The target is xanthine phosphoribosyltransferase from Mollicutes.

Target sequence: MEALKKKILEEGKVFPGEILKVDSFINHQIDVCLLDKIGEHFASKFSGVTKIVTIETSGIAFAVGASYHLGKVPVVFAKKETSAITKDDNYYAPSYSYTKKKEYQTFISKKYLSKNDRILIIDDFLATGNAVIALAEIIKQSGAEIVGVGIVIEKSFQSGRERILKQGLKLESCVRIKSLSDGISFE

Starting nanobody, numbered sequentially along the chain: QVQLQESGGGSVQAGGSLKLSCAASGRIDDEYTMGWFRQAPGQDREFVATINYRGGTKYADSVKGRFTISRDNAKNTGYLQMNSLKPEDTAVYYCAAIVTEDGGGGGYETYWGQGTQVTVSS

Predicted starting complex, target first:
Amino acid sequence: MEALKKKILEEGKVFPGEILKVDSFINHQIDVCLLDKIGEHFASKFSGVTKIVTIETSGIAFAVGASYHLGKVPVVFAKKETSAITKDDNYYAPSYSYTKKKEYQTFISKKYLSKNDRILIIDDFLATGNAVIALAEIIKQSGAEIVGVGIVIEKSFQSGRERILKQGLKLESCVRIKSLSDGISFE
Amino acid sequence: QVQLQESGGGSVQAGGSLKLSCAASGRIDDEYTMGWFRQAPGQDREFVATINYRGGTKYADSVKGRFTISRDNAKNTGYLQMNSLKPEDTAVYYCAAIVTEDGGGGGYETYWGQGTQVTVSS
């Protein structure tokens, strides 16, 4: 997606450790025109979607943007909980947060997932793939079909792509970053 | 909890060599980027070198050609070979493990070691 590549080159900031900051258009301020184009791009890659699933927080806006181009289907976002107590009315997947330095549960209420759902998973960044895998695990518990995974920015030099494809999931990324070591290069 | 332990610091004369080591332990993703940073008295911590889990490296201009970063993923240990040392290289050297997450607009966390002193005398 050329519009997103251009925005990354113009406004993205690269820091040591292969960190790309996109605060001015994704992760603090949202460029709504770009969000709309991203939604249209996902709608061109997936069909038969009845529901979009994402995870709190930054990916939610892009899931909503995609919904507007996919027949305004519901968007459900998983929540994160650090409590050891689980409830029978939720589906859970265990996870670890390096930024919070603790284990947590990713969960979605069973009310909002049905075996009849055809689900598109959306997130803003793909790095290790742990978030998508947790969402996929939750969706499989519900018996719903996963149509695929839509990612705004993929770090293709990390393992997330490989892990998602190994699950047999269709993966469509708006931008694939090949390297952040010597400027920004795209796949 | 992630822990980093540096070793190999010390005193050398200008033109000498030192090799720093950084052992990582605890709950850490294998895909972390290992880095070295340094801080001289009265200055901000500055970037020296990074090596990602696939072996890709980045160096500060001031150390290119003199320093070599490497890692042994089986031992969760990173290294900094420092050759042709200059008095300007005198600093506390910190190991860093930089871990990135999915989502969150590209979320990351940096874990730091306690540092090891490198002193280069003229």

All structures and changes in binding described here are predictions, not measurements.

## Trial 1

Problem: By your best estimate, does mutating the binder's isoleucine 98 to serine strengthen, weaken or preserve binding?

Solution: Weakens, by this prediction. In CDR3, Ile98 rests against the target's Gly17 and Ile19, whereas serine reaches only Gly17. The small polar side chain probably leaves a hydrophobic patch uncovered. The starting design stays.

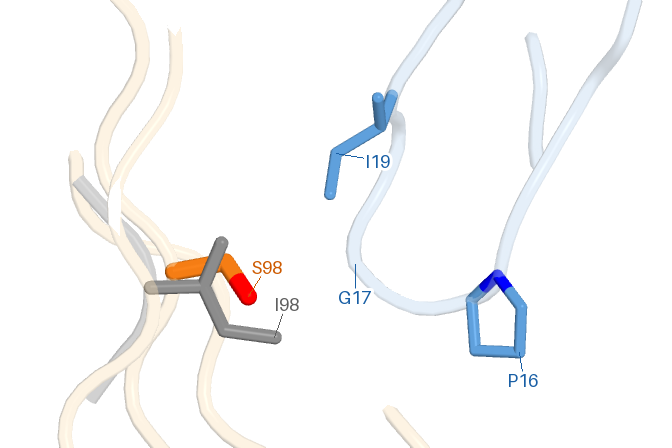
Isoleucine 98 to serine near target Pro16, Gly17 and Ile19, with the old side chain gray, the new one orange and target residues blue. Throughout, dashed lines are the polar contacts of just the one model drawn; the text counts only contacts that most of the models share.

## Trial 2

Problem: Is predicted binding worse or better with aspartate 29 to serine, threonine 100 to valine and glycine 107 to aspartate?

Solution: Neither; it is about the same. Ser29 in CDR1 still touches the target's Tyr98 but loses a backbone hydrogen bond to it. Val100, lacking a hydroxyl, gives up the bond to target Gln158. Asp107 adds a hydrogen bond to target Thr99 and a salt bridge to target Lys100. Gains and losses may cancel, and the mutations are not kept.

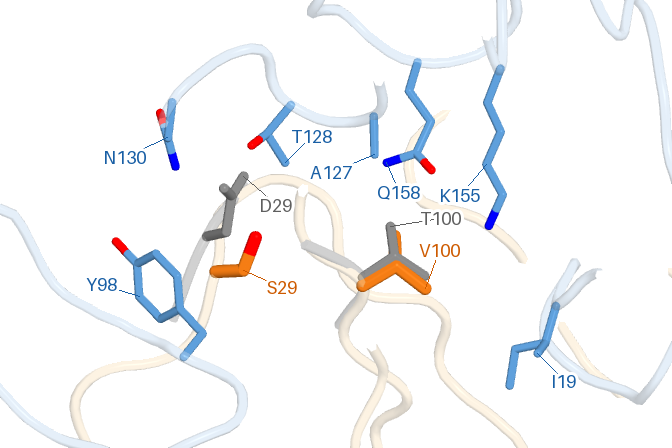
Threonine 100 to valine and aspartate 29 to serine, with target Tyr98, Lys155 and Gln158.

## Trial 3

Problem: True or false: glutamate 31 to aspartate, glycine 56 to serine and glycine 104 to asparagine together favor binding in the prediction.

Solution: True. The shorter Asp31 keeps the hydrogen bonds to the target's Gln158 and Ser159 and now lies against Gln158. Ser56 in CDR2 adds a hydrogen bond to target Ser181. Position 104 keeps its backbone bond to target Ser58 and trades Asn27 for the target's Thr57 and Asp124. The added polar contacts may help, though no mutation can be credited alone. This becomes the best design so far.

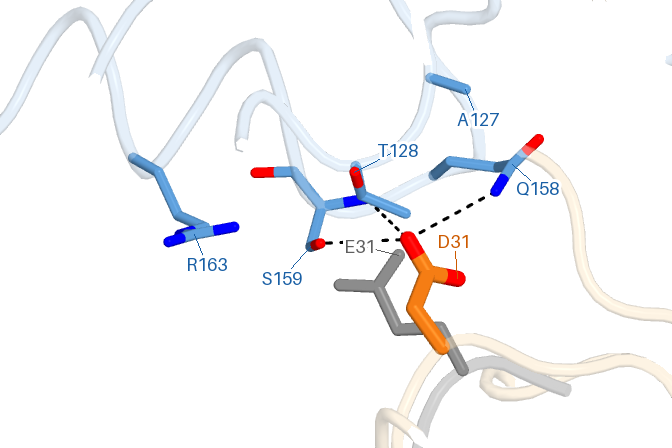
Glutamate 31 to aspartate beside target Gln158 and Ser159.

## Trial 4

Problem: Judge the variant with lysine 58 to serine and threonine 100 to serine: does predicted binding drop?

Solution: No, it climbs. The binder's Ser58 bonds to the backbone of target Ser181, as lysine did. Ser100 switches its hydrogen bond from the target's Gln158 to Lys155, whose charged amine suits a hydroxyl partner. These modest shifts do not reveal which mutation helps. Both carry forward.

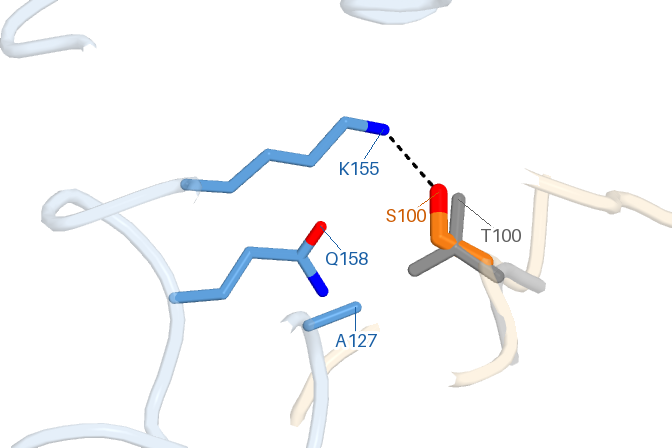
Threonine 100 to serine near target Ala127, Lys155 and Gln158.

## Trial 5

Problem: Do aspartate 102 to serine and asparagine 104 to glycine improve predicted binding?

Solution: No, they make it worse. Asp102, in CDR3, hydrogen-bonds to the target backbone from Ala127 through Ala131, where amide groups probably form a nest for its negative charge. Neutral serine reaches only Ala127 through Gly129. Gly104 also loses the backbone bond to target Asp124. Neither mutation is kept.

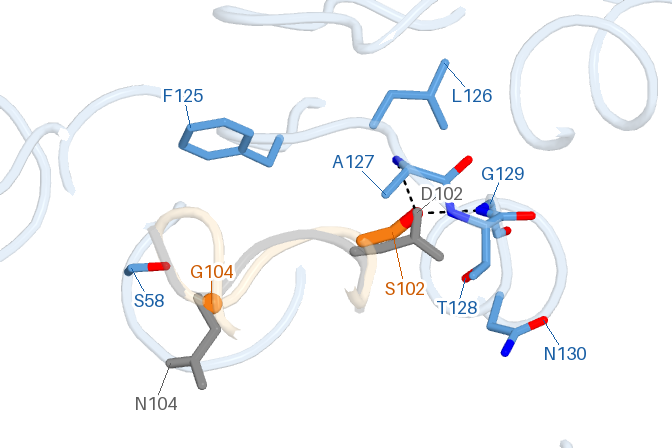
Aspartate 102 to serine and asparagine 104 to glycine, with target Ser58 and Phe125 through Asn130.

## Trial 6

Problem: Do threonine 33 to asparagine and aspartate 102 to methionine leave predicted binding intact?

Solution: No, they impair it. Asn33 in CDR1 stays against the target's Gly17 and gains a hydrogen bond to Glu18. Met102 touches target Asp123 and Ala131 but forfeits all of aspartate's hydrogen bonds. Putting a nonpolar chain in this polar nest is the likelier cost. Both are dropped.

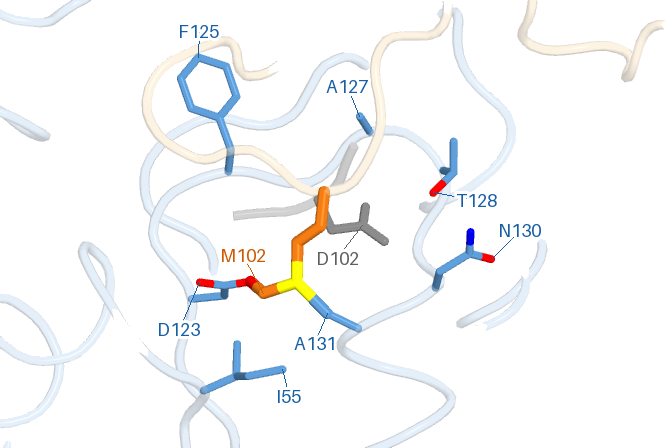
Aspartate 102 to methionine among target Asp123, Thr128 and Ala131.

## Trial 7

Problem: Would you estimate that aspartate 102 to threonine and glutamate 109 to lysine strengthen, weaken or preserve binding?

Solution: They weaken it, by this prediction. Like serine, Thr102 bonds to only part of the nest, missing the target's Asn130 and Ala131. Lys109 keeps glutamate's contacts with target Tyr98 and Thr99 but brings a positive charge close to target Lys101. Either could hurt, and neither is kept.

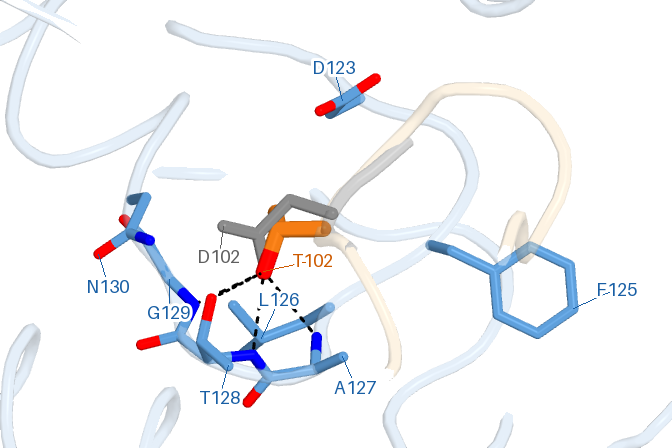
Aspartate 102 to threonine beside target Phe125 through Asn130.

## Trial 8

Problem: Is modelled binding worse or better with glutamate 101 to lysine and glycine 106 to serine?

Solution: Worse. The binder's Glu101 lies against target Ser97 and Tyr98 and hydrogen-bonds to Tyr98 and Thr99. Lysine abandons this lysine-rich stretch of the target, perhaps repelled, and only grazes Ala127. Ser106 gains contact with target Phe125 and a hydrogen bond to Lys155, apparently too little to compensate. The pair is set aside.

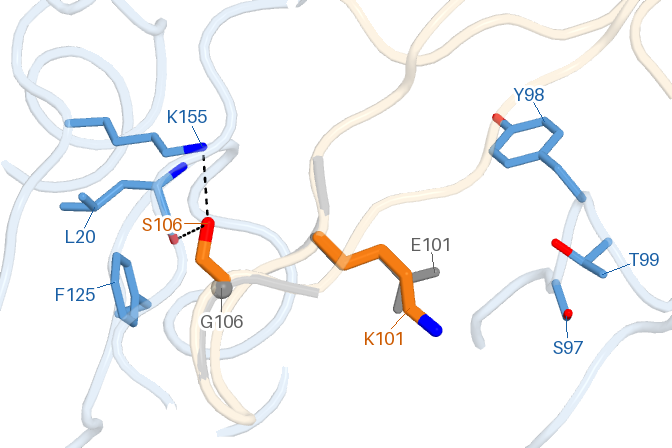
Glutamate 101 to lysine and glycine 106 to serine, with target Tyr98, Thr99, Phe125 and Lys155.

## Trial 9

Problem: True or false: relative to the best design so far, aspartate 31 to glycine and asparagine 52 to phenylalanine are expected to favor binding.

Solution: False; they strongly disfavor it in the prediction. Gly31 retains only a backbone bond to the target's Gln158, losing Ser159. In CDR2, Phe52 cannot replace asparagine's hydrogen bond to target Glu18 and instead leans on Phe157 and Gln158. Losing polar anchors in both loops plausibly explains the fall. Neither is kept.

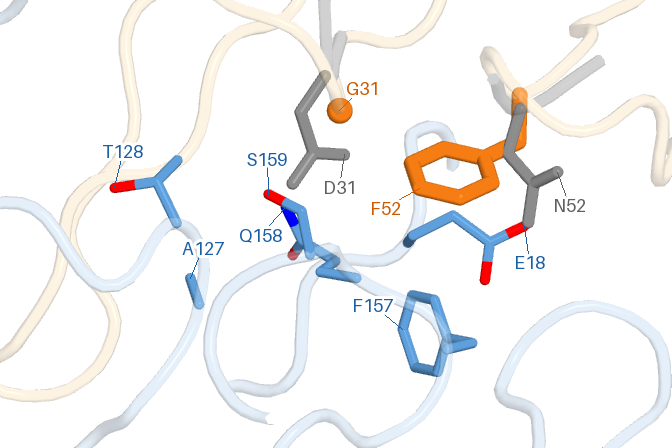
Aspartate 31 to glycine and asparagine 52 to phenylalanine, with target Glu18 and Phe157 through Ser159.

## Trial 10

Problem: Judge isoleucine 28 to threonine, arginine 54 to tyrosine and glycine 103 to asparagine: does computed binding drop?

Solution: Yes, it drops. Position 28 loses only a faint contact with target Tyr98. Tyr54 touches the target's Phe157 and Gln158 but sacrifices arginine's salt bridge to Glu162 and its bond to the Phe157 backbone, a plausible cost. Asn103 keeps the backbone bond to target Phe125 and adds contact with Ile55. All are discarded.

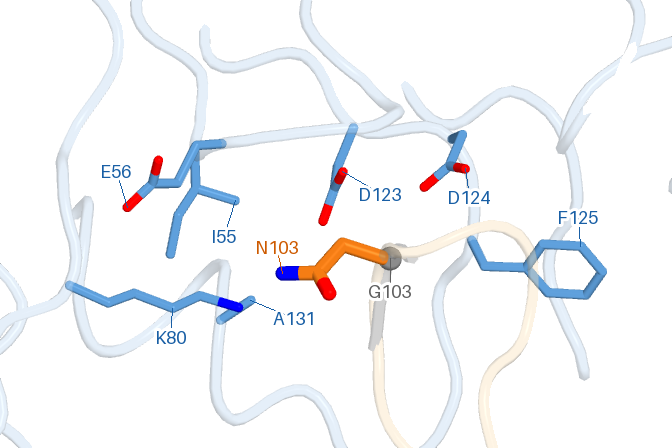
Glycine 103 to asparagine near target Ile55, Lys80 and Phe125.

## Trial 11

Problem: Do glycine 106 to alanine and tyrosine 111 to lysine improve modelled binding?

Solution: No, they make it worse. Ala106 makes firmer contact with the target's Phe125. At the end of CDR3, however, Tyr111 had rested on target Tyr98 and bonded to its backbone, while lysine touches only Thr99. Losing that aromatic, hydrogen-bonding partner may outweigh the added methyl group. Neither carries forward.

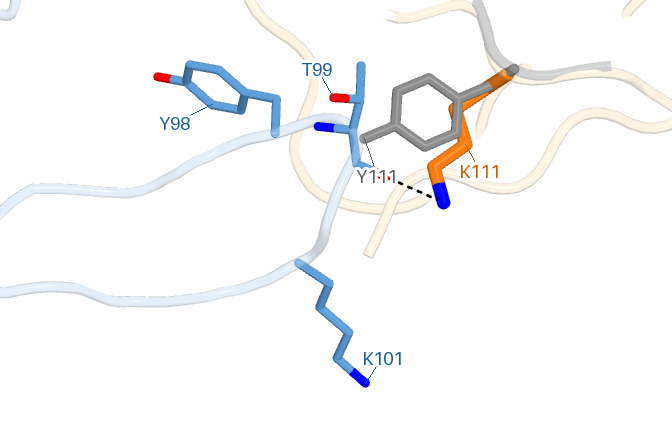
Tyrosine 111 to lysine near target Tyr98, Thr99 and Lys101.

## Trial 12

Problem: Do aspartate 31 to tyrosine, glycine 103 to histidine and glycine 105 to valine leave predicted binding intact?

Solution: No, they impair it severely. Tyr31 bonds to the target's Glu162 at the expense of hydrogen bonds to Gln158 and Ser159. His103 gains contacts, including a bond to target Lys80, but the binder's Asn104 and Val105 both lose their backbone bonds to target Ser58 and Asp124. Bulk probably distorts this glycine-rich turn. None is kept.

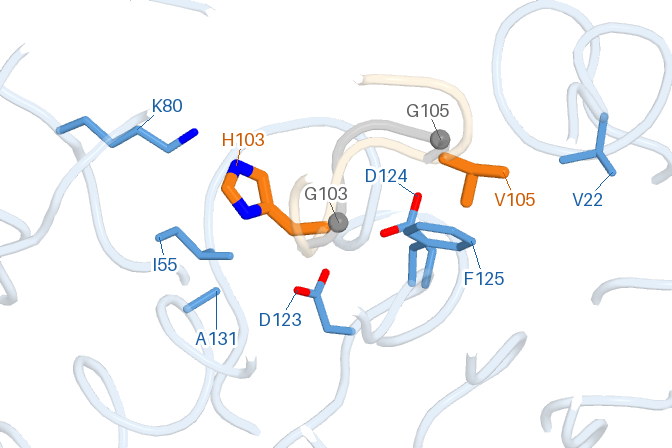
Glycine 103 to histidine and glycine 105 to valine, with target Ile55, Lys80, Asp124 and Phe125.

## Trial 13

Problem: What is your estimate for threonine 33 to glutamate, serine 56 to aspartate and isoleucine 98 to phenylalanine: stronger, weaker or preserved binding?

Solution: Much weaker, by this prediction. Glu33 bonds to the backbone of target Glu18 but puts like charges close together. Asp56 loses the bond to target Ser181. Phe98 shifts toward target Pro16 and, like serine there, leaves Ile19. Each could contribute, and all are dropped.

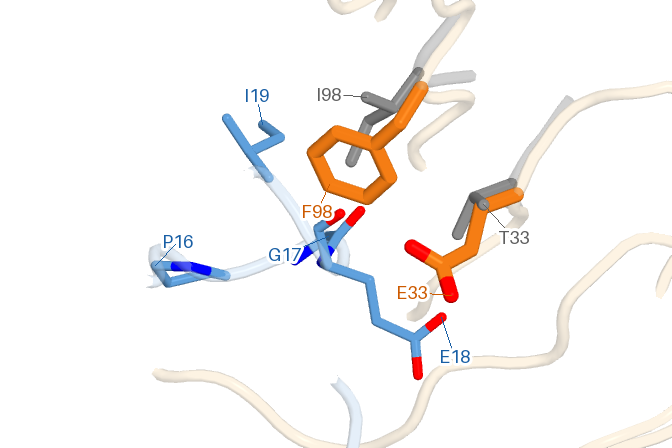
Threonine 33 to glutamate and isoleucine 98 to phenylalanine beside target Pro16 through Ile19.

## Trial 14

Problem: Is predicted binding worse or better with serine 100 to asparagine?

Solution: Better. Asn100 keeps the hydrogen bond to the target's Lys155, adds one to the Gly17 backbone, and bonds to Gln158 through its own backbone. The binder's Thr33 also gains a bond to target Glu18. Able to both donate and accept hydrogen bonds, the longer amide seems to bridge these target segments. This becomes the best design so far.

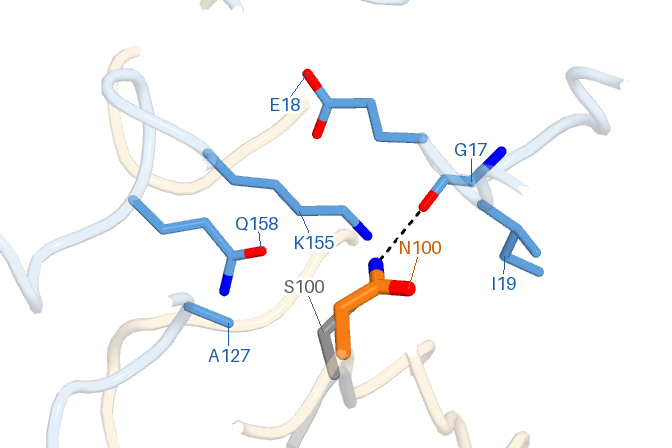
Serine 100 to asparagine among target Gly17, Lys155 and Gln158.

## Trial 15

Problem: True or false: aspartate 29 to proline is predicted to favor binding.

Solution: False; it is predicted to disfavor it. Pro29 touches the target's Tyr98 and Thr128 but loses aspartate's hydrogen bond to Tyr98. Serine lost a bond here in Trial 2 without a net penalty, albeit with other mutations, so proline's rigidity may also matter. The binder's Thr33 and Ser56 lose hydrogen bonds too. Aspartate stays.

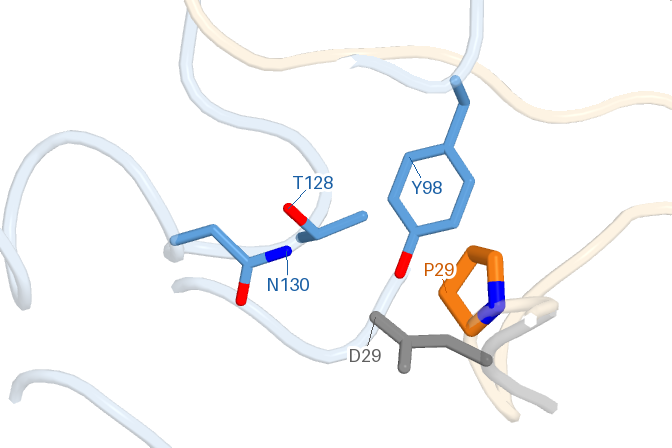
Aspartate 29 to proline near target Tyr98, Thr128 and Asn130.

## Trial 16

Problem: Judge threonine 50 to valine, aspartate 102 to serine and glycine 103 to leucine: does predicted binding drop?

Solution: Yes, steeply. No reliable bound arrangement emerges, so the new contacts are unknown. Thr50 in CDR2 only brushed the target's Gly17, while Asp102 filled the nest and Gly103 bonded to the backbone of target Phe125. Removing the charge and adding bulk next door may unseat CDR3. None is kept.

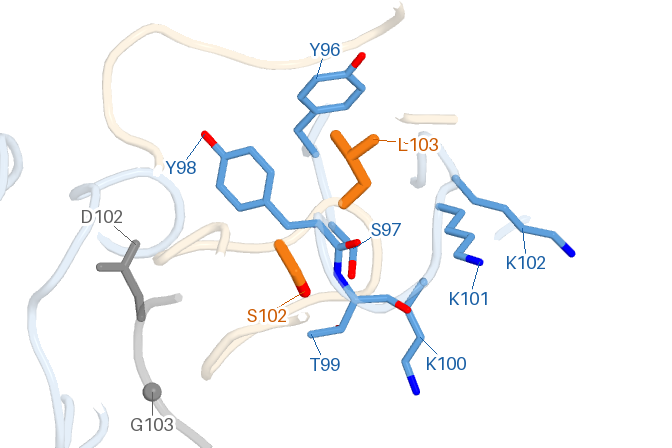
Aspartate 102 to serine and glycine 103 to leucine, laid onto the earlier design's pose, with target Tyr96 through Lys102.

## Trial 17

Problem: Do aspartate 29 to proline, methionine 34 to valine and glycine 107 to proline improve computed binding?

Solution: No, they make it worse. Pro29 again touches the target's Tyr98 without bonding to it. Neither residue at position 34 steadily contacts the target, and Pro107 only skims target Thr99. Pro29 alone is unfavorable and could account for the result. All are discarded.

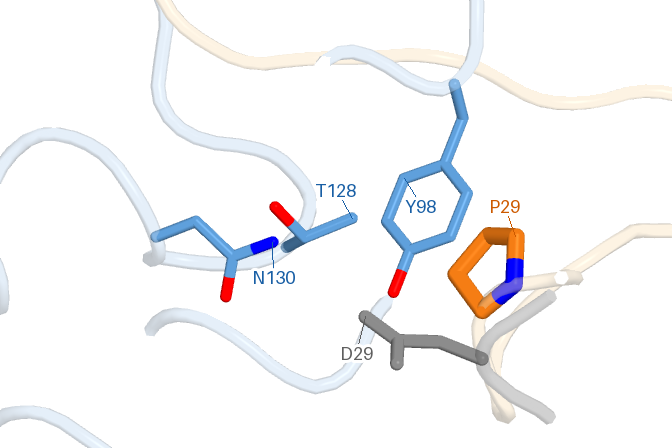
Aspartate 29 to proline with target Tyr98, Thr128 and Asn130.

## Trial 18

Problem: Do threonine 57 to serine, asparagine 100 to lysine and glycine 103 to glutamate leave predicted binding intact?

Solution: No, they impair it greatly. Position 57 remains in marginal contact with target Ser181. Lys100 forms a salt bridge with the target's Glu18 but loses the hydrogen bonds to Lys155 and Gln158. Glu103 pairs with target Lys80 but loses the backbone bond to Phe125. The new salt bridges apparently cannot repay those losses. None is kept.

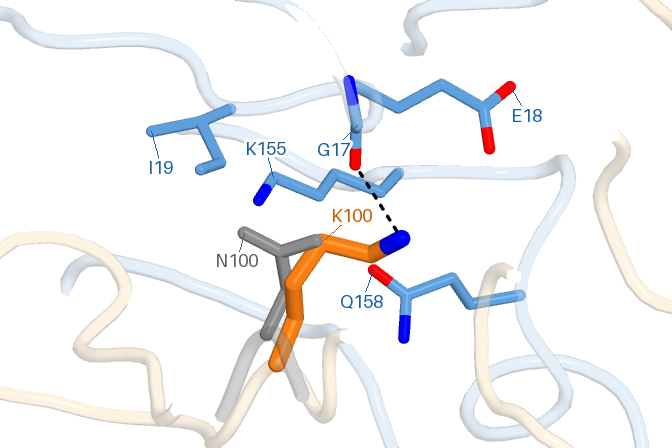
Asparagine 100 to lysine among target Gly17, Glu18, Ile19, Lys155 and Gln158.

## What the predictions favor

The best design overall comes from Trial 14 and is predicted to bind far better than the start, with a confidently modelled interface. It carries glutamate 31 to aspartate, glycine 56 to serine, lysine 58 to serine, threonine 100 to asparagine and glycine 104 to asparagine.

Final sequence: QVQLQESGGGSVQAGGSLKLSCAASGRIDDDYTMGWFRQAPGQDREFVATINYRGSTSYADSVKGRFTISRDNAKNTGYLQMNSLKPEDTAVYYCAAIVNEDGNGGGYETYWGQGTQVTVSS

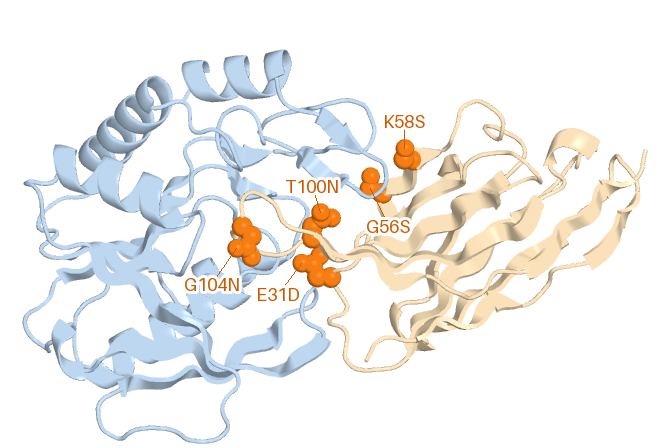
The final complex, with the target pale blue, the binder pale orange and side chains that differ from the start as orange spheres.

In CDR3, the predictions favor Asp102 in the target's Ala127 to Ala131 backbone nest, followed by Gly103, Asn104 and Gly105, whose backbones bond to target Phe125, Ser58 and Asp124. They favor aliphatic Ile98 against target Ile19, a neutral amide at 100 between target Gly17 and Lys155, and Glu101 and Tyr111 beside target Tyr98 and Thr99.

In the other loops, they favor Asp31 at the target's Gln158 and Ser159, Asn52 at Glu18, Arg54 at Glu162, and serines at 56 and 58 near Ser181. Only the preferences for Ile98 over serine, Asn100 over serine and Asp29 over proline rest on single mutations; the rest are inferred from combinations.

The predictions discourage removing the charge at binder position 102, adding bulk at 103 or 105, placing proline at 29, and setting like charges beside the target's Glu18 or Lys101.